Variants of a minibinder against a phage protein

The surface that the binder covered on the target, a phage protein or possibly one domain of it, was a largely nonpolar face of the N-terminal helix, together with the following loop and the C-terminal end of the chain. No binding was measured, and all structures and outcomes described here were computed.

The target sequence was: MIKQDLYKQIAFAAIGSGIKMFVKLYCNDTTLEVIGVEEAHIDGTTRLRYTGYADGVGFNFFADEIDVVMV

The starting minibinder, of 87 residues, was: SDKMTKKEVKALIFGLLAVIKAIDAAAAGDDKGIEAQYERSKELAKLIKGRAKRRFLRVVKKMKEKNFDEMGELMVNILLDYNKENA

Structure prediction before any mutation:
Amino acid sequence: MIKQDLYKQIAFAAIGSGIKMFVKLYCNDTTLEVIGVEEAHIDGTTRLRYTGYADGVGFNFFADEIDVVMV
Amino acid sequence: SDKMTKKEVKALIFGLLAVIKAIDAAAAGDDKGIEAQYERSKELAKLIKGRAKRRFLRVVKKMKEKNFDEMGELMVNILLDYNKENA
């Protein structure tokens, strides 16, 4: 079961369709709008790095940090 | 194939969230949670038309059968195909 693949497809579909996607991370009460996703090479692996936006500030995170997804 | 409307894409995204919640409920042994996501998914299917609806109804069937691996695979493929067609 790969929740990370599911989150990836949601992000692509939302961004591509002009649907706002928001997330809440496990360690943060701030709701972030997902505005981007890109490949990142970390520790010899390729992962997807998400860019969340709140109050004029961008935050990077990975799928395992996502607690709640809202559209 | 014809492009889905924003409303239909949003319904599919809610459907994928229901799939994720069903997986979490299954891992927790929460049969009521699985049933709740199954009922939600049946309602979401009403908002989707055409081929996407037929494919999503298969996801709903796999959720009913508690075949979560196939359920997840089918759901990813619906959105993957949409994303490929609209890239």

Along the binder's first helix, I13, L16 and L17 surrounded target I10, F14 lay against target V71, and D24 formed a salt bridge with target K3. Its fourth helix ran along the target from L6 to S17. Each candidate was made from the best design so far, the incumbent, and compared with it.

The first candidate changed L to Q at position 79, where the fourth-helix leucine had rested against target Q9. With this edit, binding was predicted to be far better, and the candidate became the incumbent. Glutamine kept that contact, while binder L16, I23 and M75 gained contacts with target Q9, K3 and L6, respectively, and binder Y82 and N83 lost some of theirs. The benefit may have come from this resettling more than from glutamine itself.

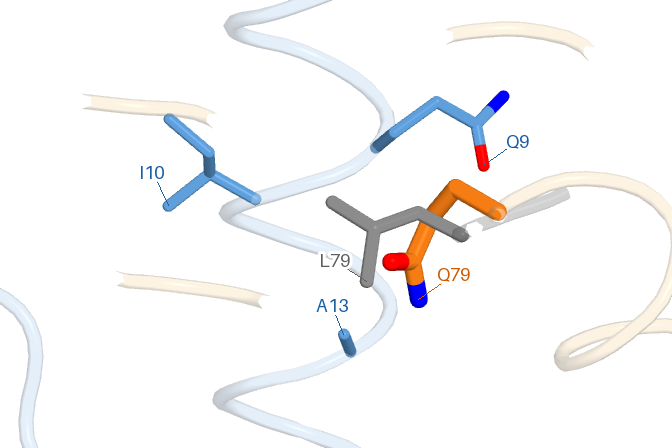
L to Q at position 79, with the old side chain in gray, the new one in orange, and target Q9, I10 and A13 in blue. Dashes in these pictures mark polar contacts in a single prediction; a bond that most other predictions lack is treated as absent in the text.

The next candidate combined K to R at position 6, F to V at position 14 and L to R at position 17. These first-helix residues had touched target I19, V71, and the pair I10 and V69, respectively. Much weaker binding was computed. The arginines hydrogen-bonded to the target backbone at G18 and V69, but binder V14 scarcely reached the target. Lost nonpolar packing probably outweighed the new bonds, though no single edit could be blamed.

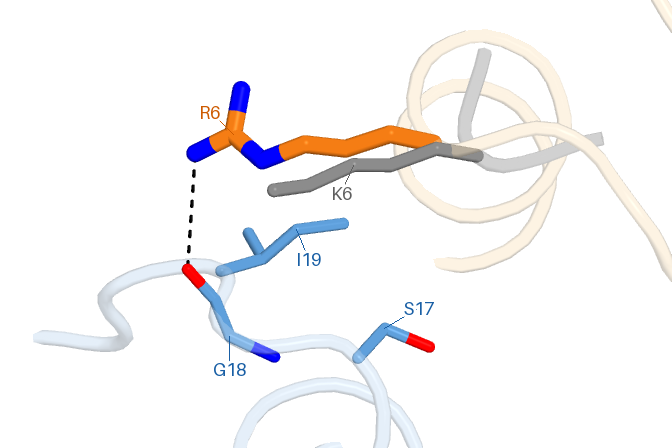
K to R at position 6, beside target S17, G18 and I19.

Another candidate changed L to D at position 17, again replacing the leucine against target I10 and V69. This lowered predicted affinity sharply. Aspartate touched target V71 instead, and binder Y82 lost its hydrogen bond to target S17. A charge was probably costly to bury on this nonpolar patch.

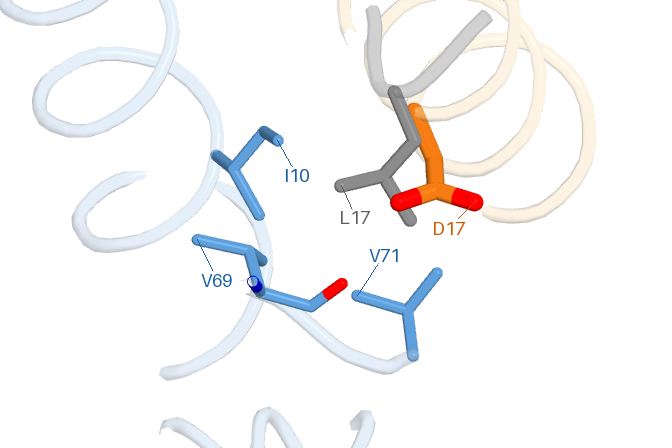
L to D at position 17, with target I10, V69 and V71.

The edit I to L at position 13 altered a residue seated among target I10, A13, A14 and V71. Once it was introduced, the modelled interaction weakened greatly. Leucine reached target I19 but left A13 and V71, and binder L16 and L17 each lost a contact. Its different branching apparently fitted poorly beside these neighbours.

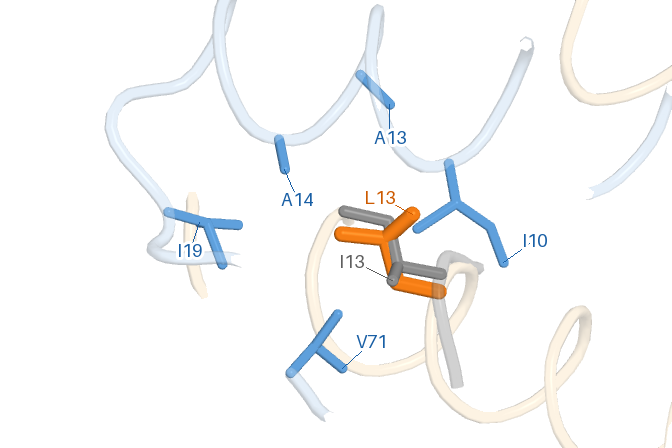
I to L at position 13, among target I10, A13, A14, I19 and V71.

Further along the first helix, I to D at position 23 replaced a residue lying against target K3. The edit was expected to be detrimental to binding. Despite its complementary charge, aspartate found no stable partner, although binder I20 now touched the lysine. Position 23 seemed better suited to packing against the lysine's hydrocarbon stem.

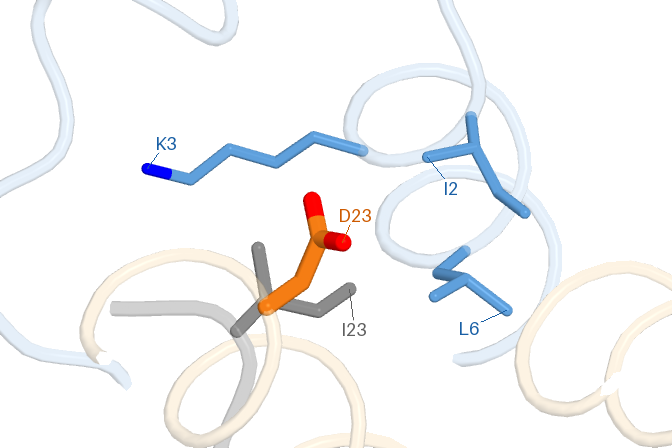
I to D at position 23, near target I2, K3 and L6.

The edit D to A at position 24 replaced the salt-bridge partner of target K3. With alanine there, binding was predicted to be far poorer. The binder could not be placed reliably, so its contacts were unknown, but the charge pair had plausibly anchored this end of the interface.

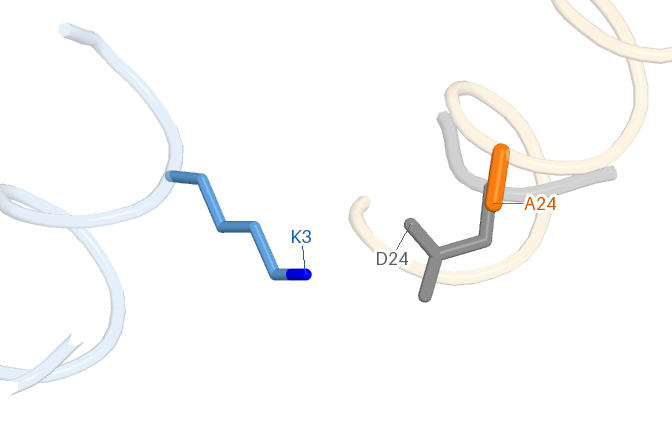
D to A at position 24, with target K3.

The following candidate joined I to L at position 13, L to A at position 16 and N to L at position 83. Binder I13 and L16 had flanked target I10, while N83 had hydrogen-bonded to target Q9. The computation gave much weaker binding. No dependable arrangement emerged; leucine's inability to replace the amide's hydrogen bond was only one possible cause.

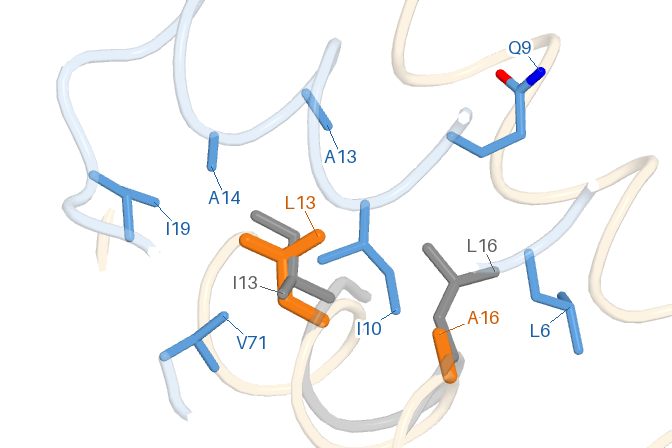
I to L at position 13 and L to A at position 16, with target residues including Q9, I10 and A14.

The edit K to Y at position 6 concerned a lysine resting on I19 in the target's loop. It left predicted affinity about unchanged, and the incumbent stood. Tyrosine kept the contact, and binder I13 also reached target I19, suggesting that either a ring or an aliphatic stem could cover this edge.

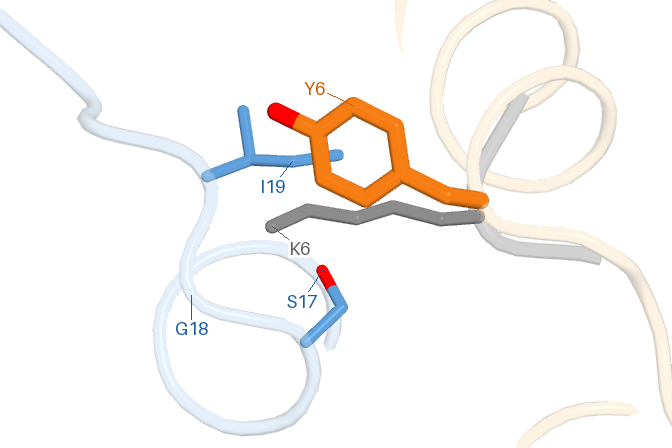
K to Y at position 6, beside target S17, G18 and I19.

Next came L to M at position 16, E to D at position 73 and Y to L at position 82. The leucine had touched target Q9 and I10, the glutamate had grazed target I2, and the tyrosine had hydrogen-bonded to target S17. With these edits in place, the modelled interaction persisted much as before, and none was kept. Methionine added target L6 and binder V9 gained packing, perhaps offsetting the lost hydrogen bond.

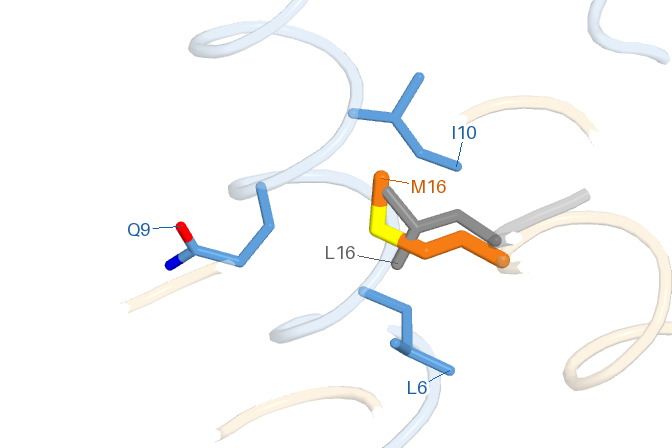
L to M at position 16, with target L6, Q9 and I10.

A further candidate combined I to L at position 13, L to A at position 16 and L to V at position 17, all of which had contacted target I10. Relative to the incumbent, the set was expected to benefit binding, and it was carried forward. Binder L13 touched target I10, A14, I19 and V71, alanine retained target I10, and valine met target V69 and V71. Since L13 alone had fared badly, its smaller neighbours may have given it room to settle.

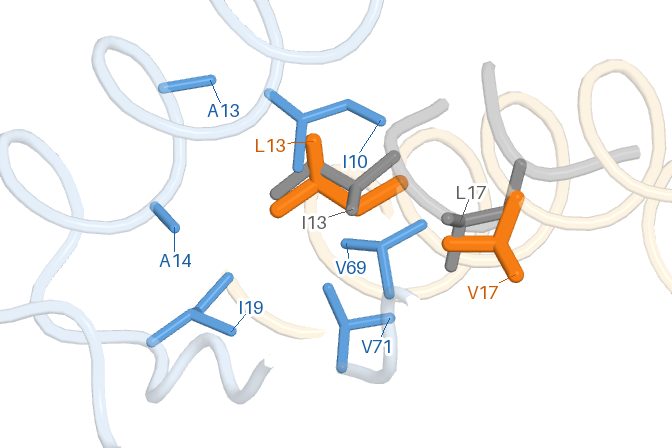
I to L at position 13 and L to V at position 17, with target residues including I10, I19, V69 and V71.

The new incumbent received F to V at position 14, V to M at position 17 and E to Y at position 73. Binder F14 and V17 had shared target V71, while E73 had only brushed target I2. With these edits, binding was predicted to be far poorer. Valine still touched target V71, methionine added target M70, and tyrosine stayed marginal. Binder K10 and I20 lost target I19 and V69, respectively, but the contacts did not clearly explain so large a decline.

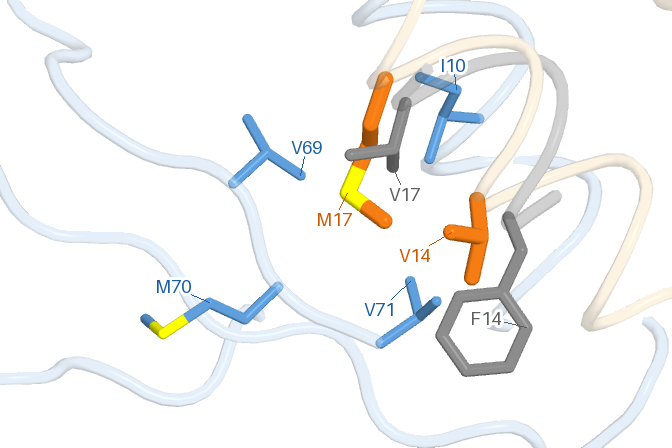
V to M at position 17 and F to V at position 14, with target I10, V69, M70 and V71.

On the fourth helix, V to L at position 76 enlarged a residue touching target I2, D5 and L6. Computed binding was essentially unaltered, and valine was retained. Leucine met the same partners, so its extra carbon apparently added little.

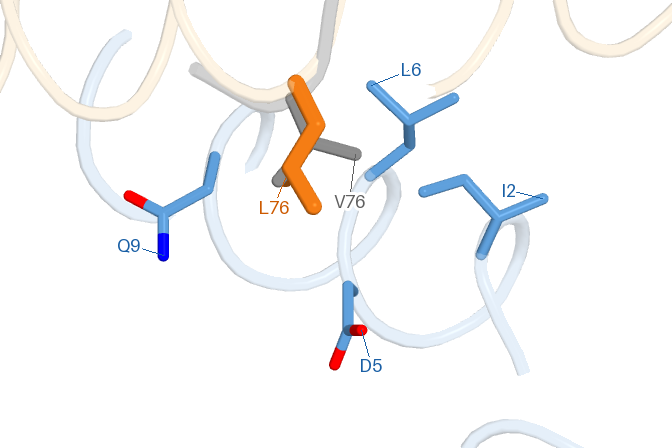
V to L at position 76, near target I2, D5, L6 and Q9.

The edit N to V at position 83 replaced an amide hydrogen-bonded to the side chain of target Q9 and the target backbone at Q9 and A13. Predicted affinity stayed about level, and the edit was not adopted. Valine merely skimmed target G16 and S17. The hydrogen bonds may have offered little net advantage over bonds to water.

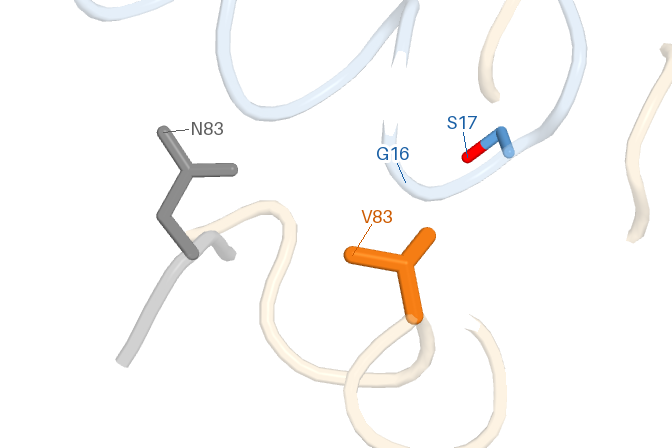
N to V at position 83, with the old binder laid onto the new pose beside target G16 and S17.

Another candidate carried F to Y at position 14, D to W at position 24 and L to N at position 80. The old residues had, respectively, covered target V71, paired with target K3 and grazed target Q9. Once the edits were made, the modelled interaction weakened greatly. No reliable complex was obtained, as with alanine at position 24, which implicated the missing salt bridge without isolating it.

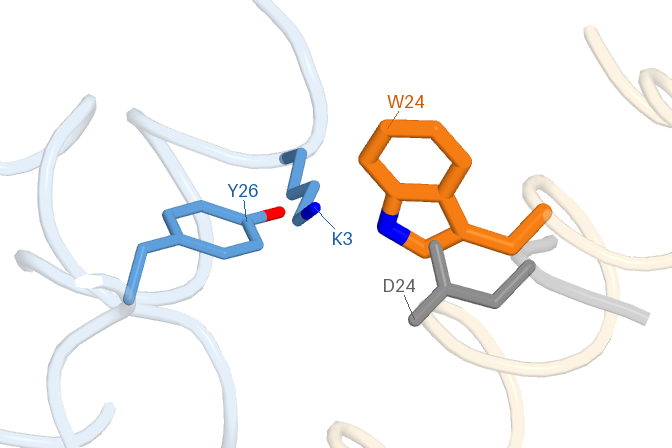
D to W at position 24, with target K3 and Y26.

The edit A to M at position 16 lengthened a side chain touching target I10. It was expected to be detrimental relative to the incumbent. Methionine also reached target L6 and Q9, but binder I20, Y82 and N83 lost contacts. Having been tolerated in a candidate with I13 and L17, its bulk may have suited the repacked helix less well.

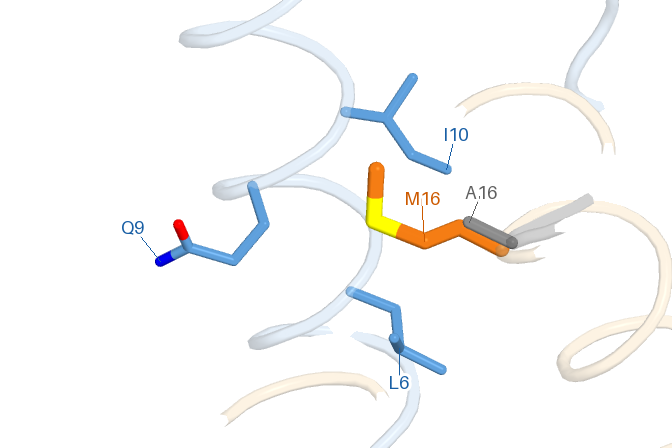
A to M at position 16, with target L6, Q9 and I10.

The edit Q to L at position 79 returned the residue against target Q9 to its starting identity. With leucine there, binding was predicted to be better, and this candidate became the incumbent. Leucine still touched target Q9 and binder I20 lost target V69, which did not explain the gain. The preference at position 79 seemed to depend on the residues at 13, 16 and 17.

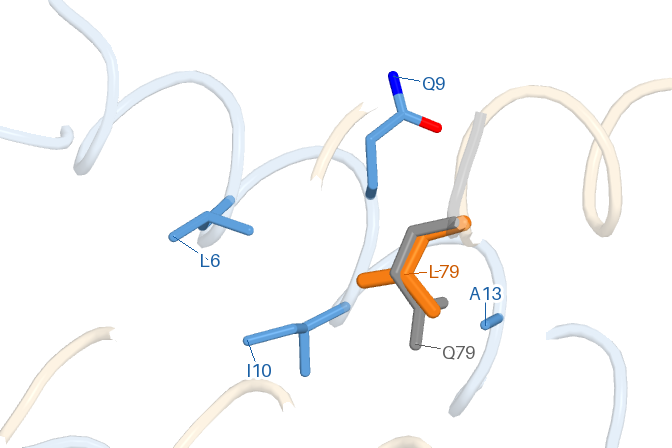
Q to L at position 79, with target L6, Q9, I10 and A13.

The edit I to V at position 23 shortened the residue against target K3. Comparable binding was computed, and isoleucine stayed. Valine preserved the contact, as aspartate had not, consistent with a preference for nonpolar packing.

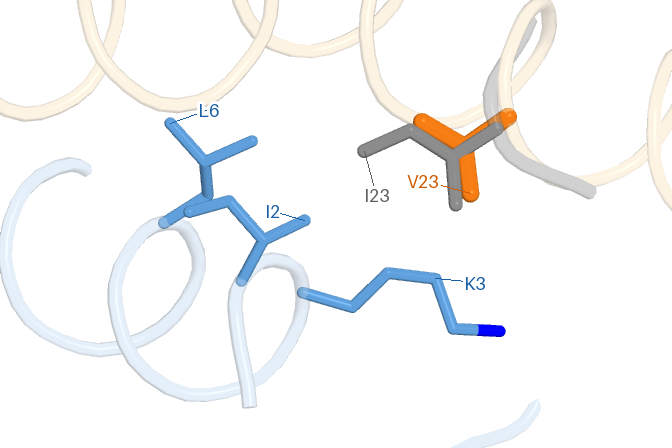
I to V at position 23, near target I2, K3 and L6.

The best design overall was therefore the candidate that restored L79. It differed from the start only by L13, A16 and V17, and was predicted to bind far better.

Its sequence was: SDKMTKKEVKALLFGAVAVIKAIDAAAAGDDKGIEAQYERSKELAKLIKGRAKRRFLRVVKKMKEKNFDEMGELMVNILLDYNKENA

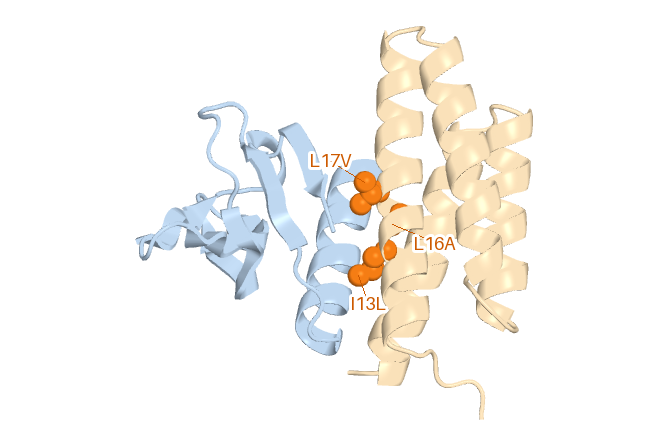
The final complex, with the target in pale blue, the binder in pale orange, and side chains that differ from the start as orange spheres.

The predictions favored a binder with nonpolar residues at positions 13, 16 and 17, fitted as a group to the target surface around I10 and V71. Leucine at 13 did best with alanine at 16, valine at 17 and, in that setting, leucine at 79. They also favored aspartate at 24 and a branched nonpolar residue at 23, both facing target K3. Binder F14 seemed worth keeping, although it was never edited alone, whereas positions 6, 76 and 83 tolerated substitution. The changes to avoid were a charge at 17, aspartate at 23, loss of the acid at 24, leucine at 13 without both smaller neighbours, and renewed bulk at 16 beside it.